Student: The target is a DUF1573 domain-containing protein from an Acidobacteriota bacterium.

Target sequence: MKLIFALLLLLPFNREVRYFPSILYGHILIGSGTSRYETVFTITAGNETRVAVNLFSDKGDPMNASFVDEGGKSAGAGSSFECYVIPDRPVKIKLALKPEDAEDDVAVKTGWAMVESPEQVDITAVVRITTPDGKLISRHVLGSERPPTGE

Starting minibinder: NKLTPEQKEVAGILLDAFLDVLEKSKRKKEVEEFAELAKKEMEAHGFSEKNIDQIMAAFKKLIEIKPFDDQ

A model of the two together, with the target as the first chain:
């Protein structure tokens, strides 16, 4: 965590900053019409580097999630996911509700993400919409933006 | 926070219809108009403001995510 704070203080030295202006995760549990929303980031790097995925609500406050790796195991929780990415070993991470946030029938978090790294990385995100029994309804590739550079 | 069985049935119908309209419509405004009708229907069925706000936030994000043909 101290390393991420230091990187934020040195923002002009980050080679990669990417915004995902529209993310969502959670569920609407409505019997036969239940929808689950899963946002999944895939991060690849040509050079070994650290990457941070920072989550924010629509109001701009830090937004908490559980982070789930490709094997379905917990990779932490909070408003920031930090990982180490090496060439030819992409990192895939799914956003899920923390258990305390998942108790209600309607429990959806919406907001945006900022991904940053000292090195250039390729970052994609998708939202999967599934039924209560796990059948895929739809998959959407999420748009991303880079910060405006000077002219 | 818990939906009644009637509210769950209504929400299921509205969500299924919204996803169908979202998939089939080429015009963003058509989907936005359906979302507004769905909001009114939830109000008429006594959904809490919190539940309506969360469902509408999800609809808004899905509209933002989908590319539409019109400007």
């Amino acid at each position: 965590m101290k390393l991420i704070f230091a990187l934020l203080l040195l923002l002009p030295f980050n080679r990669e900053v990417r915004y995902f202006p529209s993310i969502l995760y959670g569920h609407i549990l409505i019997g036969s019409g239940t929808s689950r929303y899963e946002t999944v980031f895939t991060i690849t790097a040509g050079n070994e580097t650290r990457v941070a995925v920072n989550l924010f609500s629509d109001k701009g406050d830090p937004m908490n999630a559980s982070f789930v790796d490709e094997g379905g195991k917990s990779a932490g929780a909070g408003s920031s996911f930090e990982c180490y990415v090496i060439p030819d070993r992409p990192v895939k991470i799914k956003l899920a509700l923390k258990p305390e946030d998942a108790e209600d029938d309607v429990a959806v978090k919406t907001g945006w993400a900022m991904v940053e790294s000292p090195e250039q990385v390729d970052i994609t995100a998708v939202v999967r919409i599934t039924t209560p029994d796990g059948k895929l309804i739809s998959r959407h590739v999420l748009g991303s933006e880079r910060p405006p550079t000077g002219e | 926070n818990k939906l009644t069985p009637e509210q769950k049935e209504v929400a299921g119908i509205l969500l299924d219809a919204f996803l169908d309209v979202l998939e089939k419509s080429k015009r963003k405004k058509e989907v936005e108009e359906f979302a507004e009708l769905a909001k009114k229907e939830m109000e008429a069925h006594g959904f809490s403001e919190k539940n309506i706000d969360q469902i509408m936030a999800a609809f808004k994000k899905l509209i933002e995510i989908k590319p539409f043909d019109d400007q």

Tutor: The structures we discuss are computed, so every effect on binding is a prediction rather than a measurement.

Student: With the starting design as the reference, what does K61Y do to the binder?

Tutor: Lys61, in helix 3, lies against the target's Ser22, Leu24, Thr110 and Gly111, forms a salt bridge with its Asp58 and hydrogen-bonds to the Gly111 backbone. The mutation brings a large predicted loss. Tyrosine contacts target residues 22 to 24 and Val127 instead, giving up both of those polar links, and the binder's Leu62 and Glu64 lose contacts too. The bulky ring probably fits poorly and unsettles its neighbours.

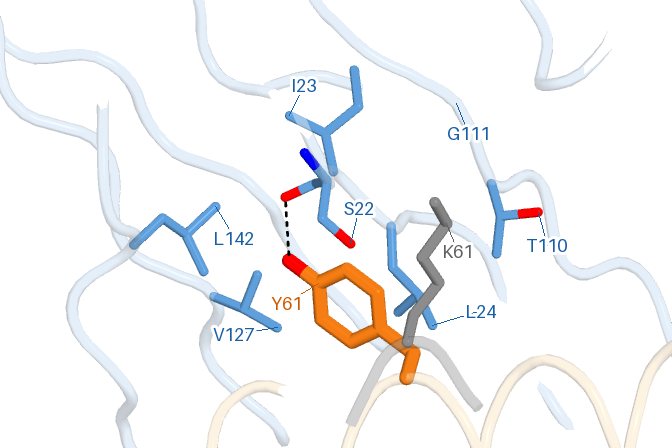
K61Y is shown near the target's Ser22, Leu24, Thr110 and Val127, with the old side chain gray, the new one orange and target residues blue. Here and below, any dashes link polar atoms that lie close in one sampled model; the text counts only contacts that most of the models share.

Student: And Q54F? Gln54, on the same helix, rests on the target's Val106.

Tutor: It is predicted to be tolerated, with no real gain. The ring extends across the target's Ala107 and Val108, but the binder's Lys61 loses hold of Leu24 and Gly111. These effects may cancel, and the reference stays.

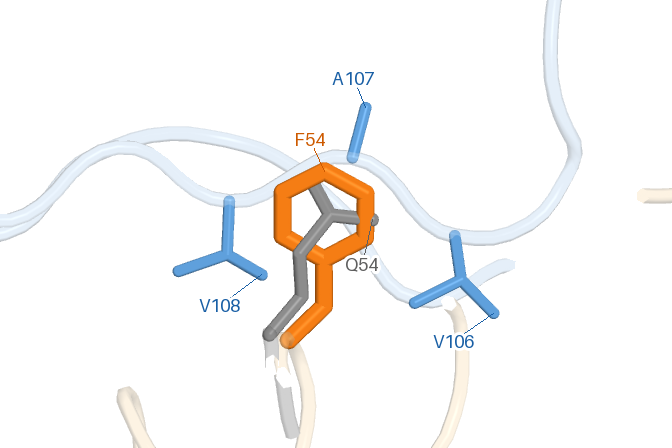
Q54F is shown with the target's Val106, Ala107 and Val108.

Student: What about K61R, replacing the lysine that pairs with the target's Asp58?

Tutor: The modelled interaction gets weaker. Arginine keeps the salt bridge and adds a hydrogen bond to the target's Ile23 backbone, while the binder's Asn51 leaves Val106. The contacts don't clearly explain the loss, though both replacements are bulkier than lysine, so space may be limited.

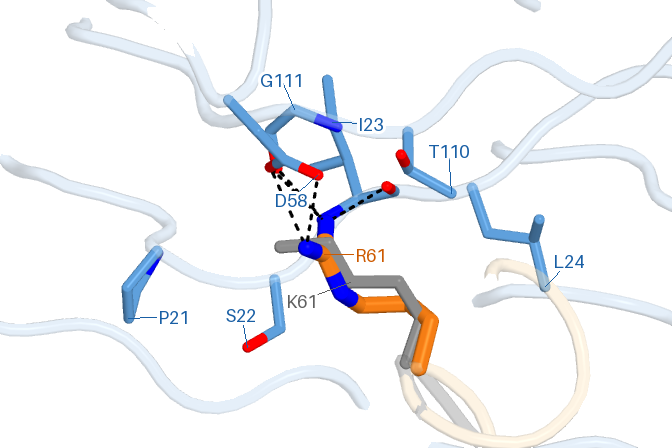
K61R is shown with the target's Ser22, Ile23, Asp58 and Gly111.

Student: Leu62, next along helix 3, touches the target's Leu24 and Ile129. How does L62I fare?

Tutor: The prediction hardly moves, so leucine stays. Isoleucine keeps both contacts and also reaches the target's Tyr37. This hydrophobic patch seems to accept either shape.

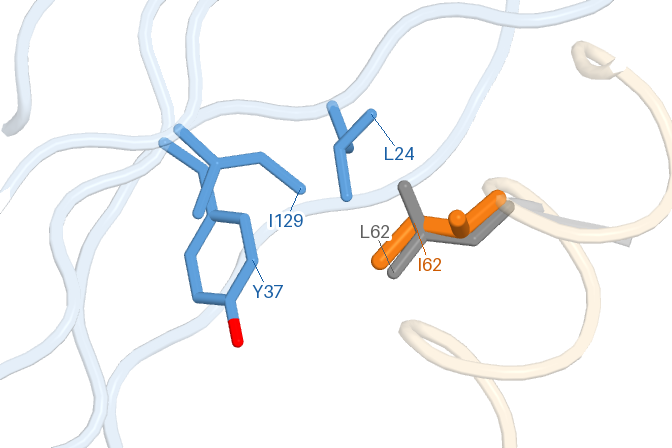
L62I is shown with the target's Leu24, Tyr37 and Ile129.

Student: In helix 1, Lys8 leans on the target's Ile30 and forms a salt bridge with Asp105. What happens with K8I?

Tutor: It is predicted to be tolerated, but isn't carried forward. Isoleucine retains the Ile30 contact without the salt bridge, suggesting that this charge pair contributes little.

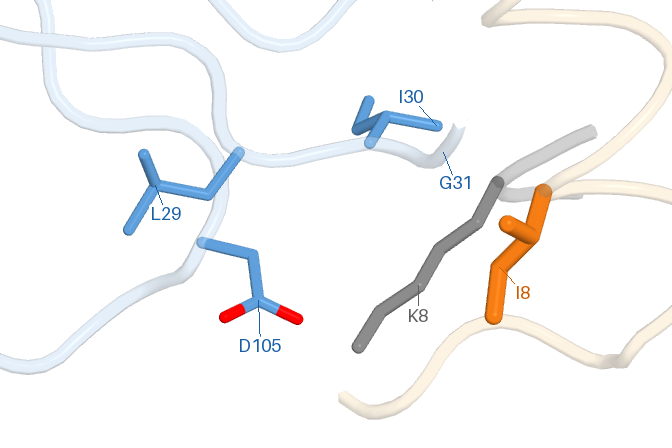
K8I is shown with the target's Ile30 and Asp105.

Student: And K2R? Lys2, in the N-terminal loop, only grazes the target's Glu103 and Asp105.

Tutor: The modelled interaction is essentially unchanged, and lysine stays. Arginine does form a salt bridge with Asp105, but exposed charge pairs often earn little because water competes for both partners.

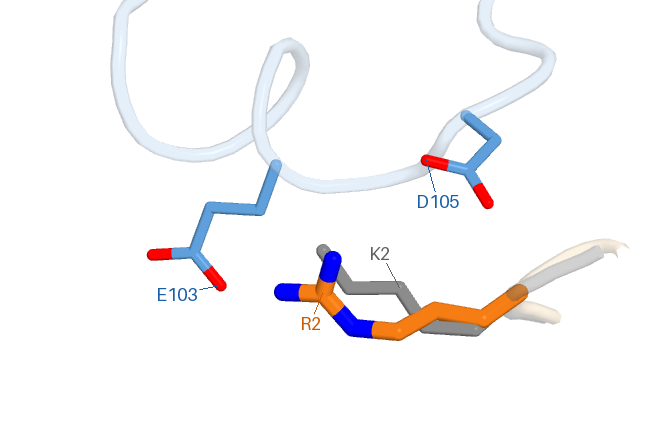
K2R is shown with the target's Glu103 and Asp105.

Student: Its neighbour Leu3 sits against the target's Asp105 and hydrogen-bonds to it through the backbone. What does L3Q do?

Tutor: It is predicted to be advantageous and becomes the reference. Glutamine keeps those contacts, touches the target's Val106 and hydrogen-bonds to the Leu29 backbone. The binder's Lys8 loses its salt bridge but gains a backbone hydrogen bond with the target's Gly31. The N-terminal end may sit better overall, though no single contact stands out as the cause.

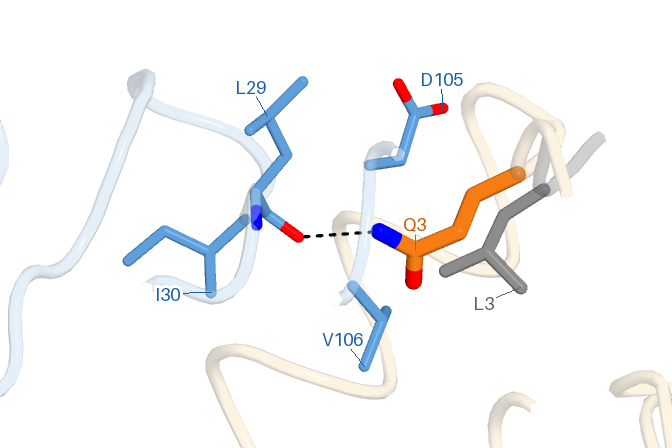
L3Q is shown with the target's Leu29, Asp105 and Val106.

Student: What about E9K+L22K+I55L+I65A?

Tutor: In helix 1, Glu9 and Leu22 merely brush the target's Gly31 and His140, respectively. In helix 3, Ile55 contacts the target's Ile28 and Val106, and Ile65 its Ser22 and Leu142. The predicted loss is large. The binder has no reliable modelled placement, so new contacts can't be read. Shrinking Ile65 could remove useful packing, but any of the mutations might contribute.

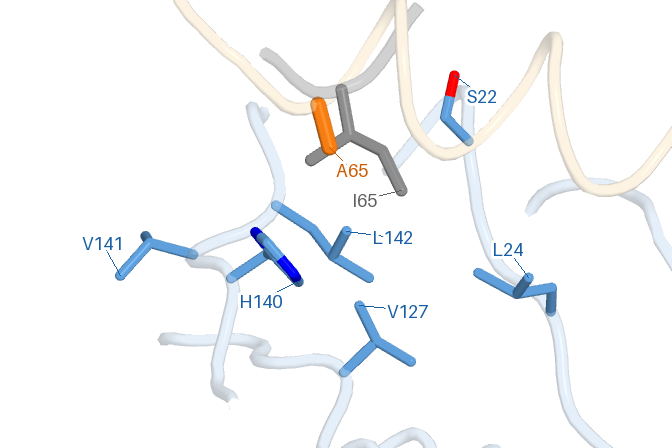
The I65A site is shown with the target's Ser22, Val127 and Leu142.

Student: Ala11, in helix 1, hardly reaches the target's Ile28, Leu29 and Ile30. How about A11L?

Tutor: The modelled interaction gets stronger, and this variant is the new reference. Leucine packs against Ile28, as the binder's Leu15 now does too, while its Ala57 meets the target's Thr110. The longer hydrophobic side chain probably fills space that alanine leaves open.

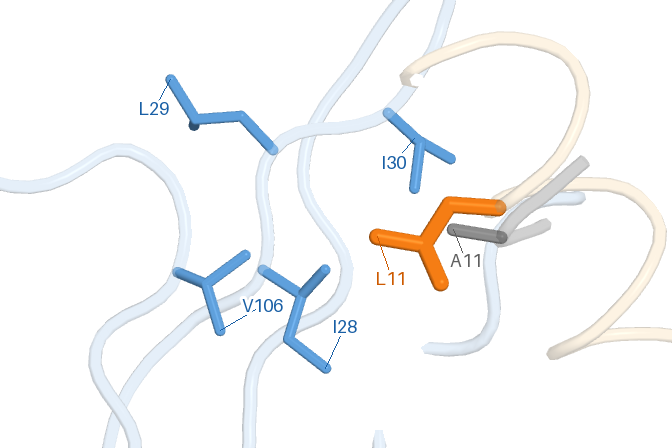
A11L is shown with the target's Ile28, Leu29 and Ile30.

Student: What comes of K8A+L11F+L19K+L62R?

Tutor: Lys8 lies along target residues 29 to 31, and Leu11 against Ile28. Leu19, also in helix 1, shares the target's Ile129 with Leu62, which touches Leu24 as well. The variant is predicted to be severely damaging. Phe11 still reaches Ile28, but Ala8 makes only slight contact, Lys19 has no stable partner, and Arg62 trades its partners for the target's Tyr37. Placing charges by a hydrophobic patch is a plausible cause, though it isn't tested separately.

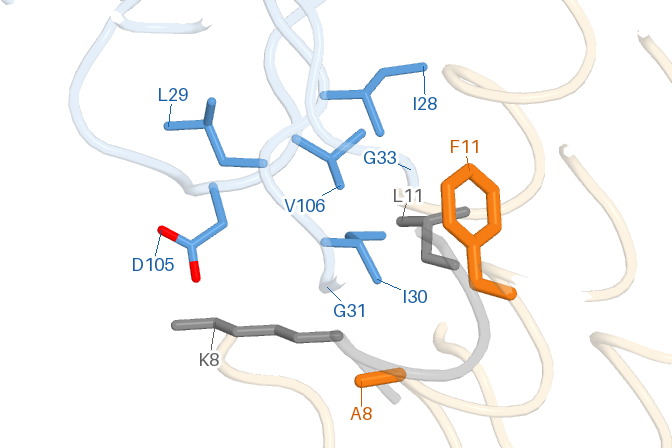
L11F and K8A are shown with the target's Ile28, Ile30 and Gly31.

Student: And E36Q, in helix 2, where Glu36 has no lasting contact with the target?

Tutor: The predicted effect is neutral, and the reference stands. Glutamine makes no steady contact either, so the charge here probably matters little.

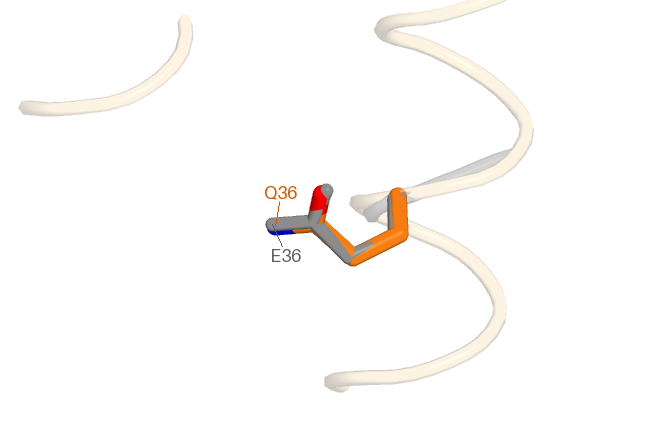
E36Q is shown with no target residue close enough to draw.

Student: Asp16, in helix 1, also lacks a steady partner. What does D16P do?

Tutor: It gives a predicted loss. Proline finds no partner, and the binder's Leu11 comes off the target's Ile28, while Ile65 leaves Val127 and Arg139. Proline lacks the backbone NH that a helix uses for hydrogen bonding, so it may distort helix 1 and displace the residues that do touch.

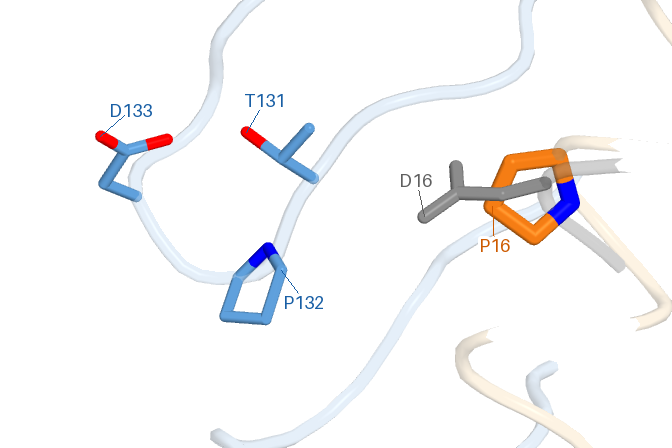
D16P is shown with the target's Thr131, Pro132 and Asp133.

Student: How does Q3E+E9F+L62D+E64K fare?

Tutor: Gln3 hydrogen-bonds to the target's Leu29 and Asp105, and Glu9 skims Gly31. In helix 3, Leu62 covers the target's Leu24 and Ile129, and Glu64 hydrogen-bonds to Ser22. The modelled interaction gets much weaker. Glu3 puts negative charge near Asp105, and Phe9 holds on to nothing. Asp62 swaps its hydrophobic packing for a hydrogen bond to the target's Tyr37, while Lys64 touches Ser22 without bonding. Repulsion and lost packing may both contribute, but their shares are unknown.

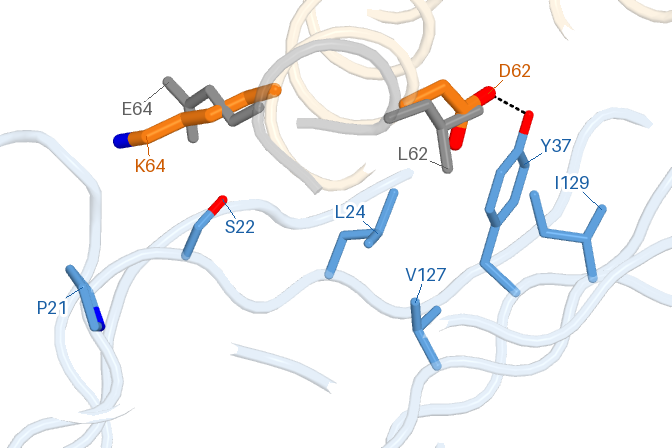
L62D and E64K are shown with the target's Ser22, Leu24, Tyr37 and Ile129.

Student: And L11K+L15M+D16N+I65E?

Tutor: Leu11 and Leu15 both rest on the target's Ile28, Asp16 has no regular partner, and Ile65 contacts the target's Ser22, Val127, Arg139 and Val141. Together the mutations produce a large predicted loss. Met15 keeps Ile28, but Lys11 moves to Ile30. Asn16 hydrogen-bonds to the target's Ser32, and Glu65 to Ser22 and Gly143, leaving both valines. The new bonds perhaps can't repay the lost hydrophobic packing, though no one mutation can be blamed.

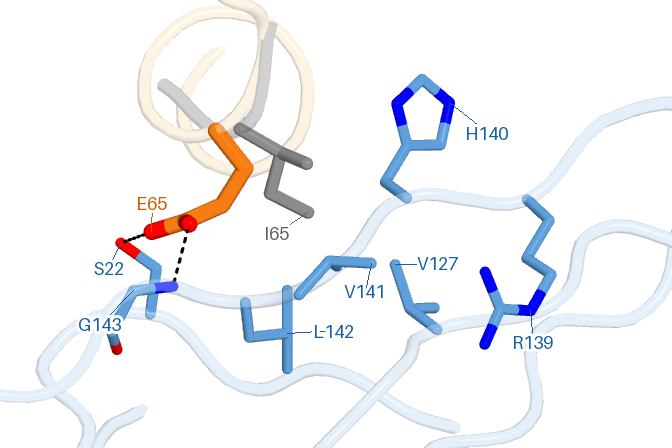
I65E is shown with the target's Ser22, Val127, Val141 and Gly143.

Student: What about E23D+A38L+Q54T+A58L?

Tutor: The binder's Glu23, in helix 1, only just reaches the target's Arg139, and Ala38, in helix 2, has no steady contact. In helix 3, Gln54 touches the target's Val106 and hydrogen-bonds to the Val108 backbone, while Ala58 grazes Leu24, Val108 and Thr110. This is a predicted gain, and all four mutations enter the reference. Asp23 forms a salt bridge with Arg139, Thr54 packs against both valines, and Leu58 meets the target's Leu24 and Tyr37. Leu38 stays out of the interface. Better filling of the hydrophobic surface is a reasonable explanation, but the credit belongs to the set.

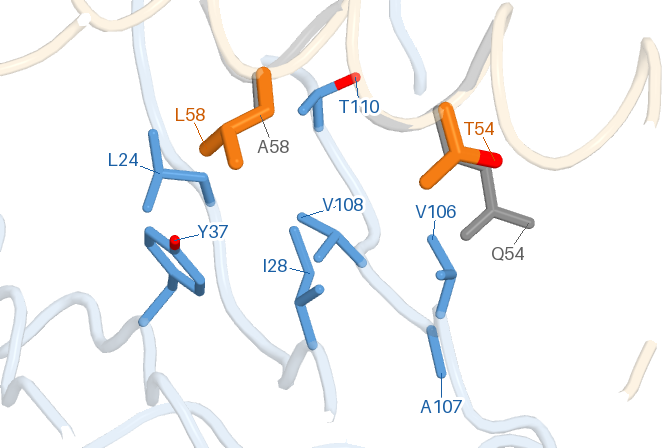
A58L and Q54T are shown with the target's Leu24, Tyr37, Val106 and Val108.

Student: Leu19 is now only in light contact with the target's Ile129 and Ile137. What does L19I change?

Tutor: Very little in the prediction, so leucine remains. Isoleucine is just as loosely engaged with both, presumably because it offers no extra reach.

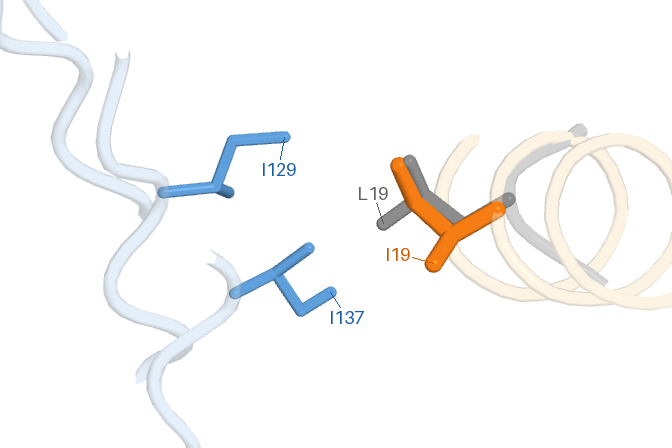
L19I is shown with the target's Ile129 and Ile137.

Student: And K2E+E9N+L15E+K61S?

Tutor: Lys2 now pairs with the target's Asp105, Glu9 brushes Gly31, and Leu15 touches Ile28. Lys61 has its salt bridge to the target's Asp58, backbone partners in Pro21 and Gly111, and nearby packing. The variant is predicted to be tolerated, without displacing the reference. Glu2 loses the salt bridge, Asn9 stays marginal, and Ser61 keeps only the target's Thr110. Glu15, however, retains Ile28 and hydrogen-bonds to the target's Ser35 and Tyr37. Those bonds may compensate, or the lysines may matter less than their contacts suggest.

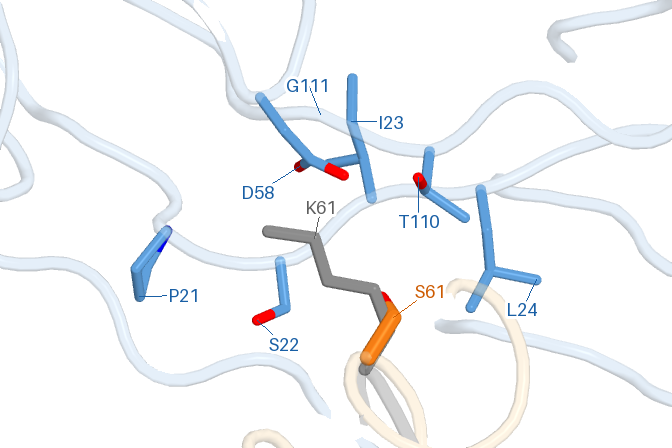
K61S is shown with the target's Pro21, Asp58, Thr110 and Gly111.

Student: What happens with N1S+Q3M+K28R+E36Q?

Tutor: Asn1 uses its backbone to bond with the target's Asp104 and Asp105. Gln3 bonds to the target's Leu29 and Asp105 and touches Val106, while the binder's Lys28 and Glu36, in helix 2, have no stable partners. The modelled interaction stays about level, and so we keep the reference. Ser1 retains the Asp104 bond, Met3 retains the Asp105 bond and Val106, and the helix 2 replacements remain unengaged. The Leu29 bond and the binder's Asp23 salt bridge both disappear, so neither looks essential.

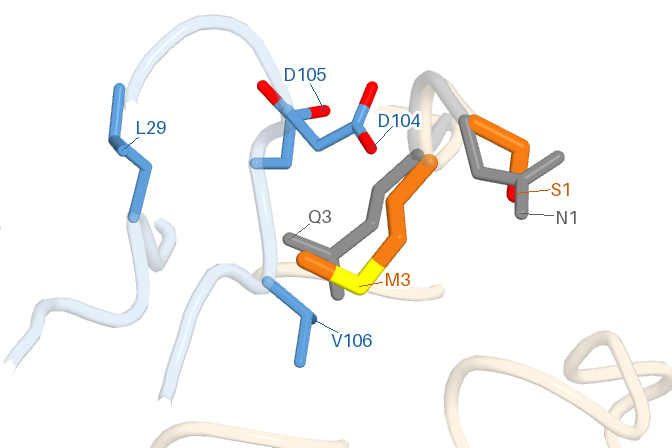
Q3M and N1S are shown with the target's Leu29, Asp104, Asp105 and Val106.

Student: How about N1F+E9F+I55V+A57I?

Tutor: Asn1 holds the target's Asp104 and Asp105, and Glu9 skims Gly31. In helix 3, Ile55 rests on the target's Val106 and Ala57 on Thr110. The combination is predicted to be very damaging. Neither phenylalanine finds a steady partner, and Val55 scarcely reaches Val106. Ile57 still touches Thr110, but the binder's Lys61 loses its hydrogen bonds to Pro21 and Gly111. A loosened N-terminus or crowding at position 57 could be responsible; this variant can't separate them.

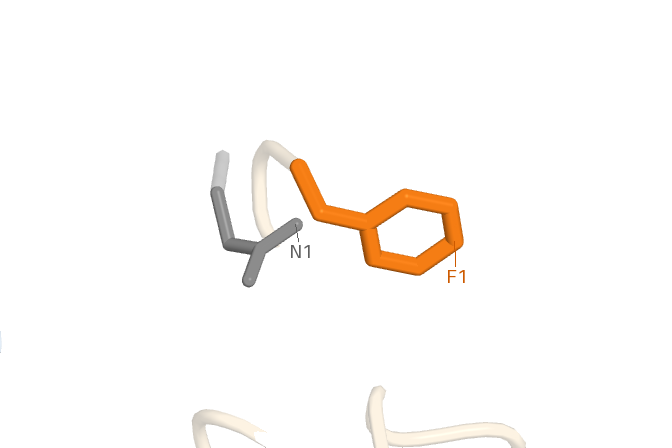
N1F is shown with the old binder laid onto the new pose and no target residue close enough to draw.

Student: Which design is best overall?

Tutor: The one carrying L3Q+A11L+E23D+A38L+Q54T+A58L. It shows a large predicted gain over the start, and its interface is modelled with confidence.

Final sequence: NKQTPEQKEVLGILLDAFLDVLDKSKRKKEVEEFAELLKKEMEAHGFSEKNIDTIMALFKKLIEIKPFDDQ

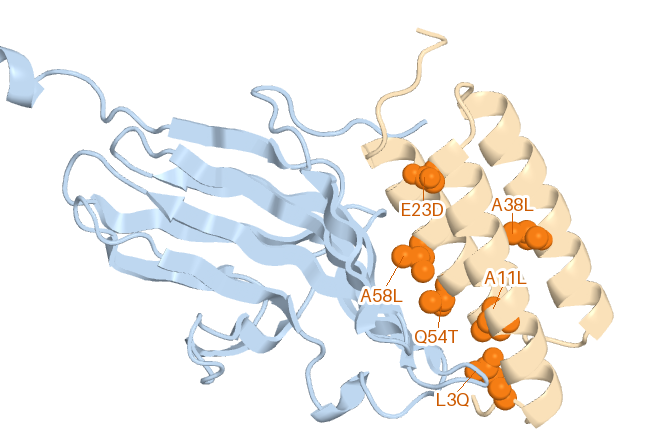
The final complex has the target in pale blue, the binder in pale orange and the side chains that differ from the start as orange spheres.

Student: So what does this target want from a binder?

Tutor: The predictions favor hydrophobic coverage by helices 1 and 3. That means leucine at binder position 11 against the target's Ile28 and Ile30, and leucine or isoleucine at 62 against Leu24 and Ile129. The best design also places Leu58 by the target's Tyr37, Thr54 and Ile55 on Val106, and Ile65 by Val127 and Val141, though the evidence for these comes from combined mutations.

At the edge, the predictions favor an N-terminal loop whose backbone bonds to the target's Asp104 and Asp105, with glutamine at position 3, or methionine in one combination. Lysine suits position 61 better than arginine or tyrosine, although serine is tolerated in a combination. Individual salt bridges often appear dispensable.

Avoid extra bulk at 61 and proline within helix 1. Be wary too of charges at 11, 62 or 65 and of an acid at 3, all of which occur only in combinations with large predicted losses.